# Nanobody replacements against a Tenacibaculum DjlA domain protein

The starting design is a nanobody modelled against the co-chaperone DjlA N-terminal domain-containing protein from Tenacibaculum. Its CDR1, CDR3 and framework rest on target helices, while CDR2 reaches a loop.

Target: MKSVSFTKDFYRAISNLFYSFSMIDKTMSVQEKKEIVWAVKQEWATNEYGFDSEELIYETMRSLIKEKQNADQAFEKFKVFFIANKELFSKDVKQELLEACHKICNADHGKNKSELILLTKLHKLIKTSNLNN

Starting nanobody: EVQLVESGGGLVQPGGSLTLSCAASGFTFRLQIDAWYRQAPGKKRELVAAINNGGKTGYMDSVKGRFTISRDNAKNSVYLQMNSLRAEDTAVYYCARLYVNPDVKDSWGQGTLVTVSS

Backbone model:
């Protein structure tokens, strides 16, 4: 049974997540961009809901870049969506998101900064689901 | 199953140094995080520092510049060098291994106490 979870808002939420990881250190590397594109094409691209989810993800990320959205605020937007919509984040969705974010963190050799702290916070958010206290 | 054993905690004066060690037994995954957390009495457990298999590190602002996390892959061990210790660093320190696969339960050690006496 298809869930209502795969609306435009779902894809905008994961776009905010990818944006937060790629921009937390204030720059997005070519390697990080390639990892995002690869992840999107493998796991998140579909037309089955009446819109092009791949293009929606890229459009959302371009808008966030143009706005110079704060990376921590983008992560918080994802977090709020996740907490409100936990039923949409199946085991497979959780694993795919974590794998994508791990690969983004590993894509650039020179970054030993805030990305790993953010990844650790994502692990806690996704695996504990204990965010409403 | 992966087991984590911390060591190196103890009593130290303010301004002093300690090295914490976390010996892991068992396998490693290519996509994992090793982290140190701490829990002071009456407080929530908080992240301190993290390191991945590629050697990238991250630190919370409260310890940045004073603490250094490192790995020795040959010994399957993770370390936390703590310098310029302060009273607020007093806590039980836990090492953790966080896995991408949701079916693999994250690994936690039993903790090692660090006391910084003022």
């Amino acid at each position: 049974m298809k869930s209502v979870s795969f609306t435009k808002d779902f894809y905008r939420a994961i776009s905010n997540l990818f944006y937060s990881f790629s921009m937390i250190d204030k720059t997005m590397s070519v390697q990080e961009k390639k990892e995002i594109v690869w992840a999107v094409k493998q796991e998140w691209a579909t037309n089955e809901y009446g819109f092009d989810s791949e293009e929606l993800i890229y459009e959302t990320m371009r808008s966030l870049i143009k706005e110079k959205q704060n990376a921590d605020q983008a992560f918080e937007k994802f977090k709020v969506f996740f907490i409100a919509n936990k039923e949409l984040f199946s085991k497979d969705v959780k694993q795919e998101l974590l794998e994508a974010c791990h690969k983004i963190c590993n894509a650039d050799h020179g970054k030993n900064k805030s990305e790993l702290i953010l990844l650790t916070k994502l692990h806690k958010l996704i695996k504990t689901s204990n965010l409403n206290n | 199953e992966v087991q984590l054993v911390e060591s190196g905690g103890g009593l130290v004066q303010p301004g002093g140094s300690l090295t914490l060690s976390c010996a892991a037994s068992g396998f490693t995954f290519r996509l994992q995080i090793d982290a140190w957390y701490r829990q002071a009495p009456g407080k929530k457990r908080e992240l301190v520092a993290a390191i991945n298999n590629g050697g990238k590190t991250g630190y919370m602002d409260s310890v940045k510049g004073r603490f250094t996390i490192s790995r020795d892959n040959a010994k399957n061990s993770v370390y936390l060098q703590m310098n310029s210790l302060r009273a607020e660093d007093t806590a039980v320190y836990y090492c953790a291994r966080l896995y991408v696969n949701p079916d693999v339960k994250d690994s936690w050690g039993q903790g090692t106490l660090v006391t910084v006496s003022s």

Numbering is sequential along each chain. All structures and effects here are computed predictions, and real binding may differ.

## Step 1: K to N at position 56

What does a shorter, neutral side chain do in CDR2?

Result: It is predicted to boost binding, and N56 joins the working design. Its hydrogen bonds reach the backbone of target C105 and G110, instead of C105 and D108, and it meets target K113. A compact amide may suit this lysine-bearing loop.

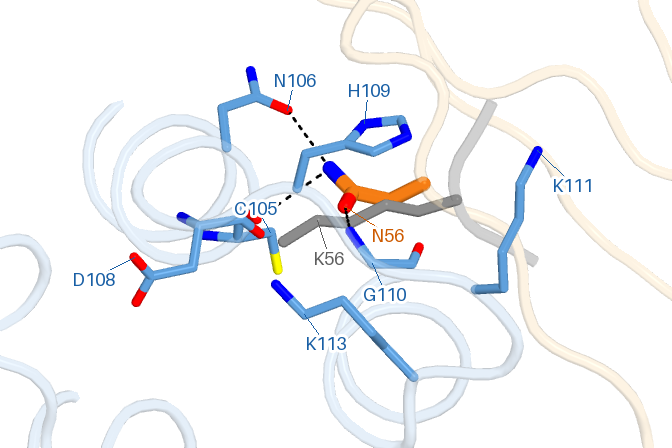
K to N at position 56, old side chain gray and new orange, with target residues including C105 and G110 in blue. Only one of the repeated predictions is pictured each time, with dashes for its possible hydrogen bonds; a bond that most other predictions lack is treated as absent in the text.

## Step 2: A to K at position 50

Is there room for lysine here?

Result: Computed binding goes down sharply. Alanine lies against target L116, where a long, charged side chain probably cannot fit, but the variant has no reliable placement.

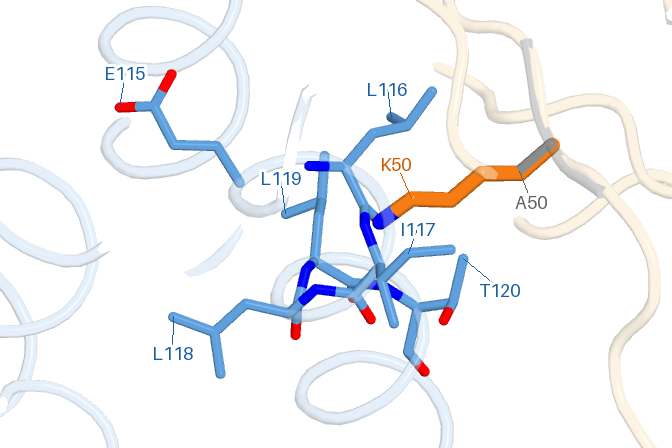
A to K at position 50, overlaid on the earlier pose near target L116.

## Step 3: N to I at position 56

How does a hydrophobic side chain compare?

Result: Predicted binding holds about level. Isoleucine trades the hydrogen bonds for packing against target C105, N106 and L116, which may compensate. N56 stays.

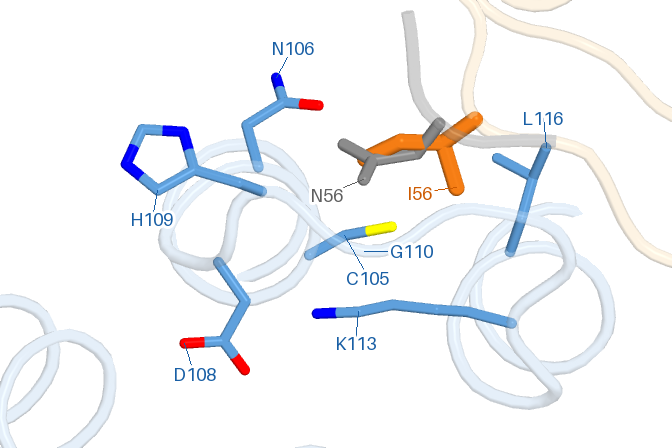
N to I at position 56, with target C105, N106 and L116.

## Step 4: R to M at position 30, N to H at position 56

What happens when CDR1 and CDR2 change together?

Result: The pair is expected to hurt badly. Binder R30 has no stable contact to lose, whereas N56 bonds to the target backbone. With the variant's position uncertain, neither replacement can be singled out.

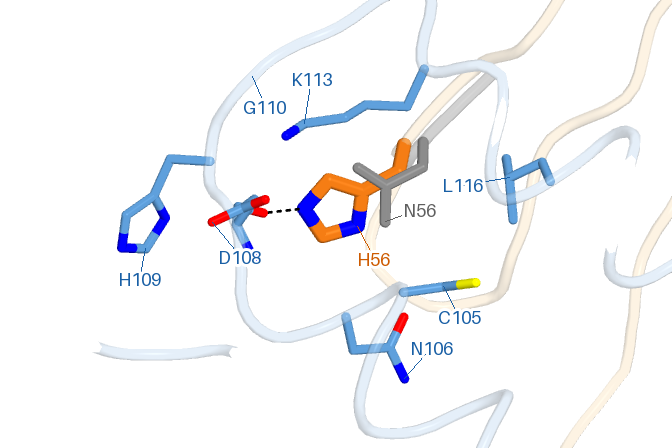
N to H at position 56, with target C105, H109 and G110.

## Step 5: V to I at position 100

Does one extra carbon in CDR3 matter?

Result: It is predicted to diminish binding greatly. Both residues touch target L98, E99 and H102, but binder V104 loses its backbone hydrogen bond to target K127. The added bulk may displace CDR3.

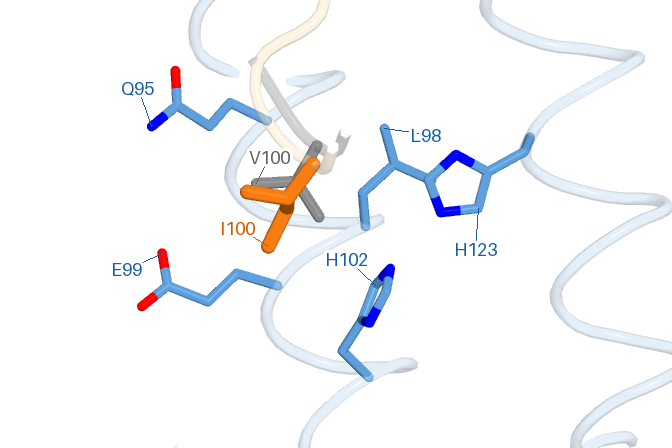
V to I at position 100, with target L98, E99 and H102.

## Step 6: L to I at position 31, N to G at position 101

How do altered branching and a flexible glycine fare?

Result: Together they are expected to reduce affinity. Binder G101 makes a backbone hydrogen bond to target K127, but position 31 leaves target E99, H102 and K103, possibly the greater loss.

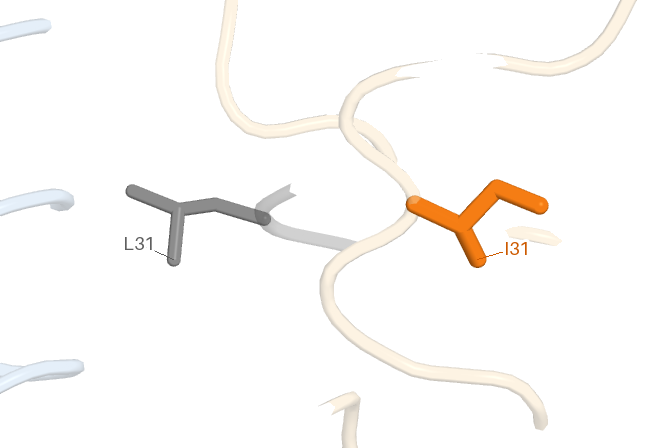
L to I at position 31, with the old binder overlaid on the new pose and no target residue near enough to draw.

## Step 7: L to Y at position 31, N to I at position 56

What if a CDR1 ring accompanies isoleucine in CDR2?

Result: Computed binding is essentially unchanged, and neither is kept. Tyrosine preserves leucine's contacts with target E99, H102 and K103, while isoleucine rests against target C105 and K113 without asparagine's hydrogen bonds.

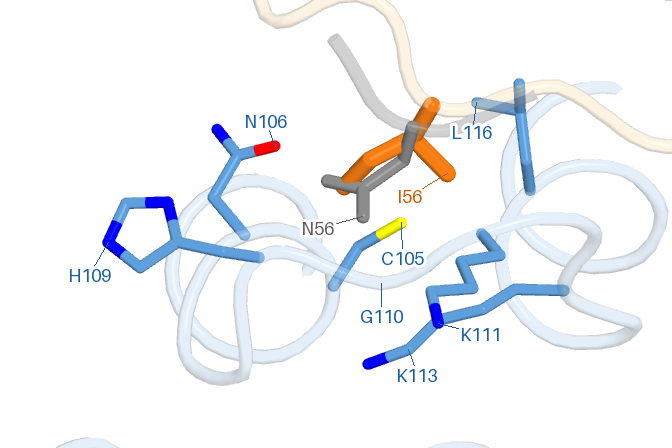
N to I at position 56, with target C105 and K113.

## Step 8: V to A at position 100

What does trimming this side chain do?

Result: It is expected to hurt. Alanine still meets target L98, E99 and H102, so the contacts offer no clear explanation.

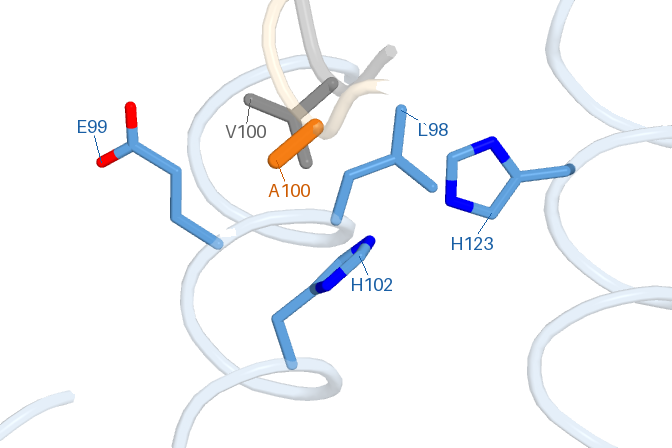
V to A at position 100, with target L98, E99 and H102.

## Step 9: Y to W at position 99

Does a larger ring change anything?

Result: Expected affinity stays much the same, and tyrosine remains. Both residues bond to target K127 through their backbone, so ring identity may matter little.

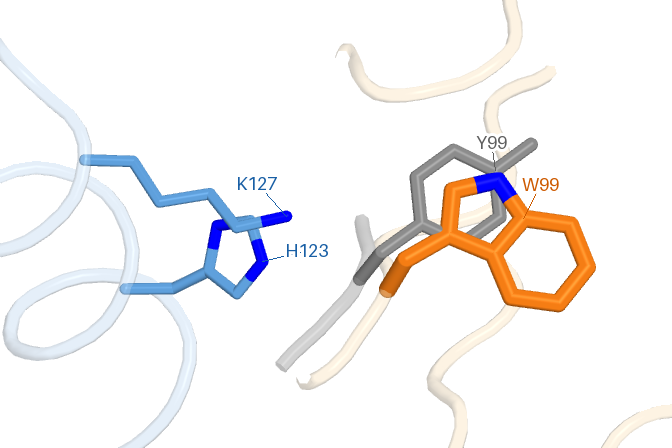
Y to W at position 99, with target H123 and K127.

## Step 10: V to Y at position 100

Can an aromatic residue take valine's place?

Result: A steep drop in binding is predicted. No dependable pose emerges; tyrosine may be too large for valine's spot against target L98, E99 and H102.

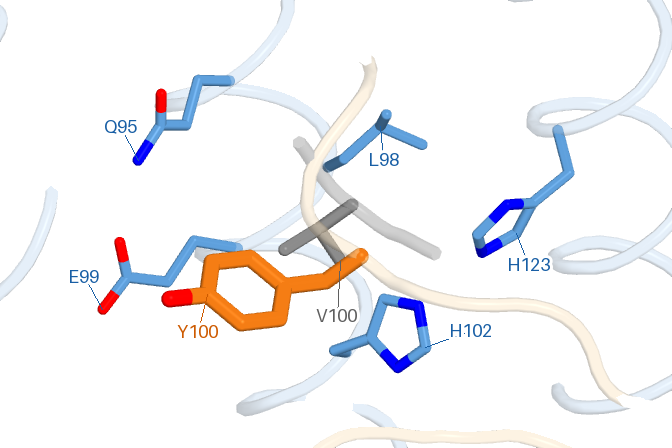
V to Y at position 100, with target L98, E99 and H102.

## Step 11: N to R at position 56

How does arginine suit the target loop?

Result: Computed binding goes down. The hydrogen bonds move to the backbone of target D108 and K111, while binder T57 and Y59 lose their respective contacts with target K113 and N112. The long side chain may unsettle its neighbours.

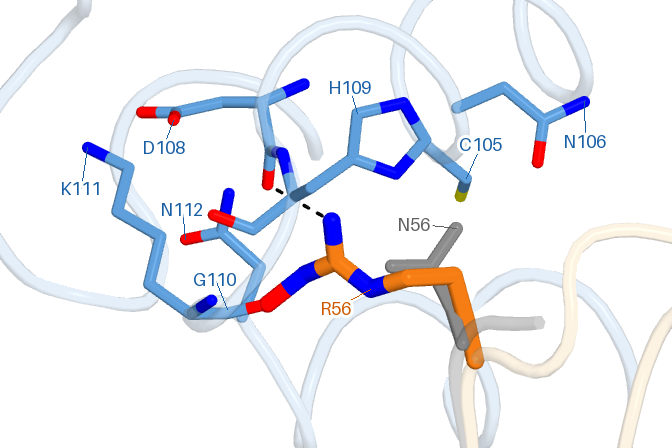
N to R at position 56, with target D108, H109 and K111.

## Step 12: D to F at position 106

What follows from exchanging a CDR3 charge for a ring?

Result: This is expected to enhance affinity, and F106 enters the working design. A salt bridge to target K127 gives way to packing against K124 and K127, whose hydrocarbon stems may suit phenylalanine. The nanobody also shifts, pairing its R30 with target E99.

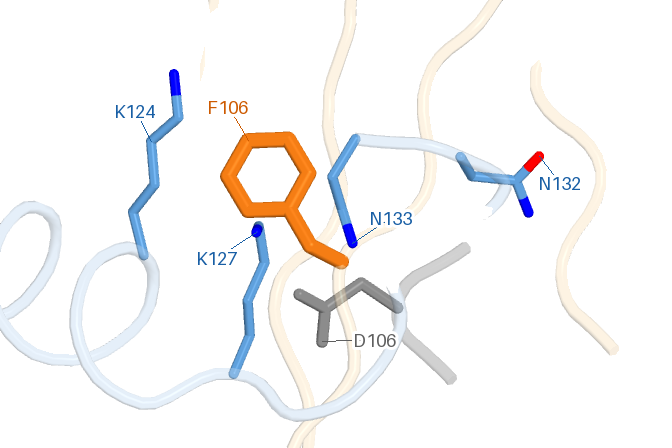
D to F at position 106, with target K124 and K127.

## Step 13: I to M at position 33, T to Y at position 57

What do longer side chains at these sites bring?

Result: They are predicted to diminish binding. Methionine keeps isoleucine's partners, including target H102 and L119, and tyrosine reaches target K111. Binder A50 loses target L116, a possible cost attributable to neither replacement alone.

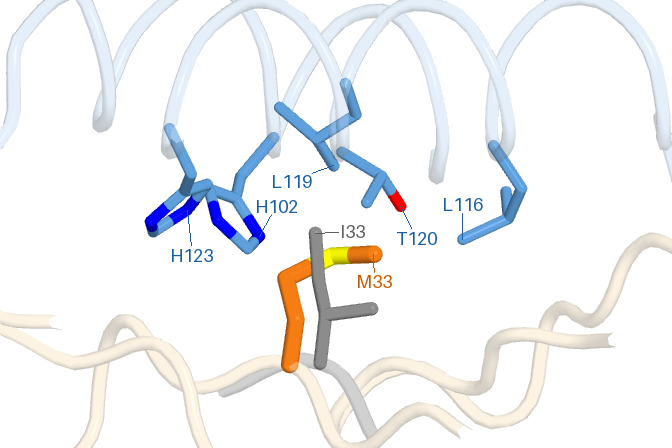
I to M at position 33, with target H102, L116 and L119.

## Step 14: G to A at position 54, V to A at position 100

How do two alanines fare together?

Result: Computed binding goes up, and both are carried forward. The pose shifts, and binder A54, unlike glycine, contacts target N106 and H109 and bonds backbone to backbone with G110. Position 100 moves from target Q95 back to L98, E99 and H102. The contrast with step 8 may reflect binder A54, F106 or the altered pose.

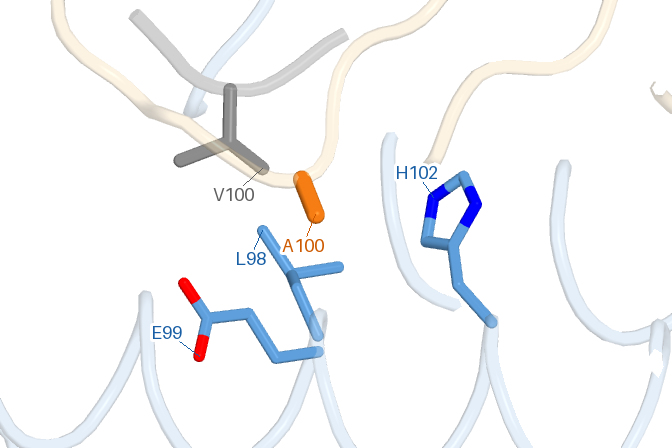
V to A at position 100, with the old binder overlaid on the new pose near target L98, E99 and H102.

## Step 15: N to I at position 56

How does isoleucine compare in this setting?

Result: It is expected to reduce affinity severely. Isoleucine still touches target H109 and K113 but forfeits hydrogen bonds to the backbone of C105, D108, G110 and K111. This network is richer than in step 3, and probably harder to replace.

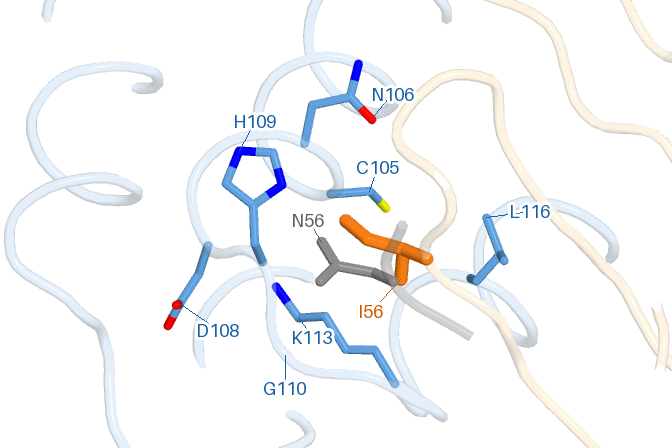
N to I at position 56, with target C105, D108, G110 and K113.

## What the target wants from a binder

The best design comes from step 14, carries A54, N56, A100 and F106, and is predicted to bind far better than the start.

Final nanobody: EVQLVESGGGLVQPGGSLTLSCAASGFTFRLQIDAWYRQAPGKKRELVAAINNAGNTGYMDSVKGRFTISRDNAKNSVYLQMNSLRAEDTAVYYCARLYANPDVKFSWGQGTLVTVSS

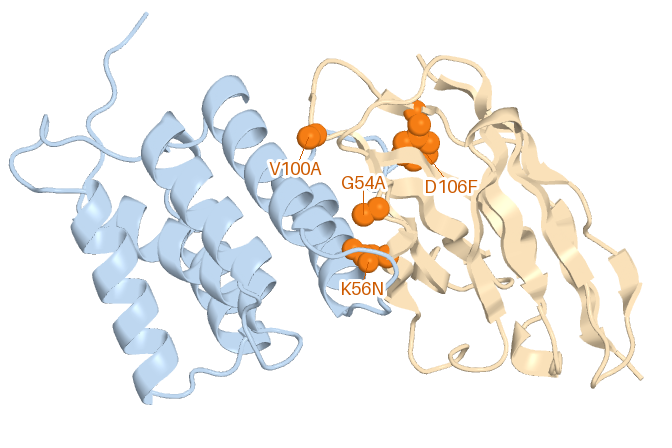
The final complex, target pale blue and binder pale orange, with changed side chains as orange spheres.

The predictions favor a CDR2 that hydrogen bonds to the target's backbone, using amides at binder positions 52 and 56 and the main chain of A54 and T57. Against the helices they favor hydrophobic binder residues: L31, I33, L47 and L98, with small ones at 50 and 100. An aromatic ring suits binder position 106, which finally lies against target N130 and L131.

They disfavor lysine at binder position 50, long positive side chains at 56, and isoleucine or tyrosine at 100. Context matters too: isoleucine at 56 is tolerated early, but disfavored once asparagine has its fuller set of hydrogen bonds.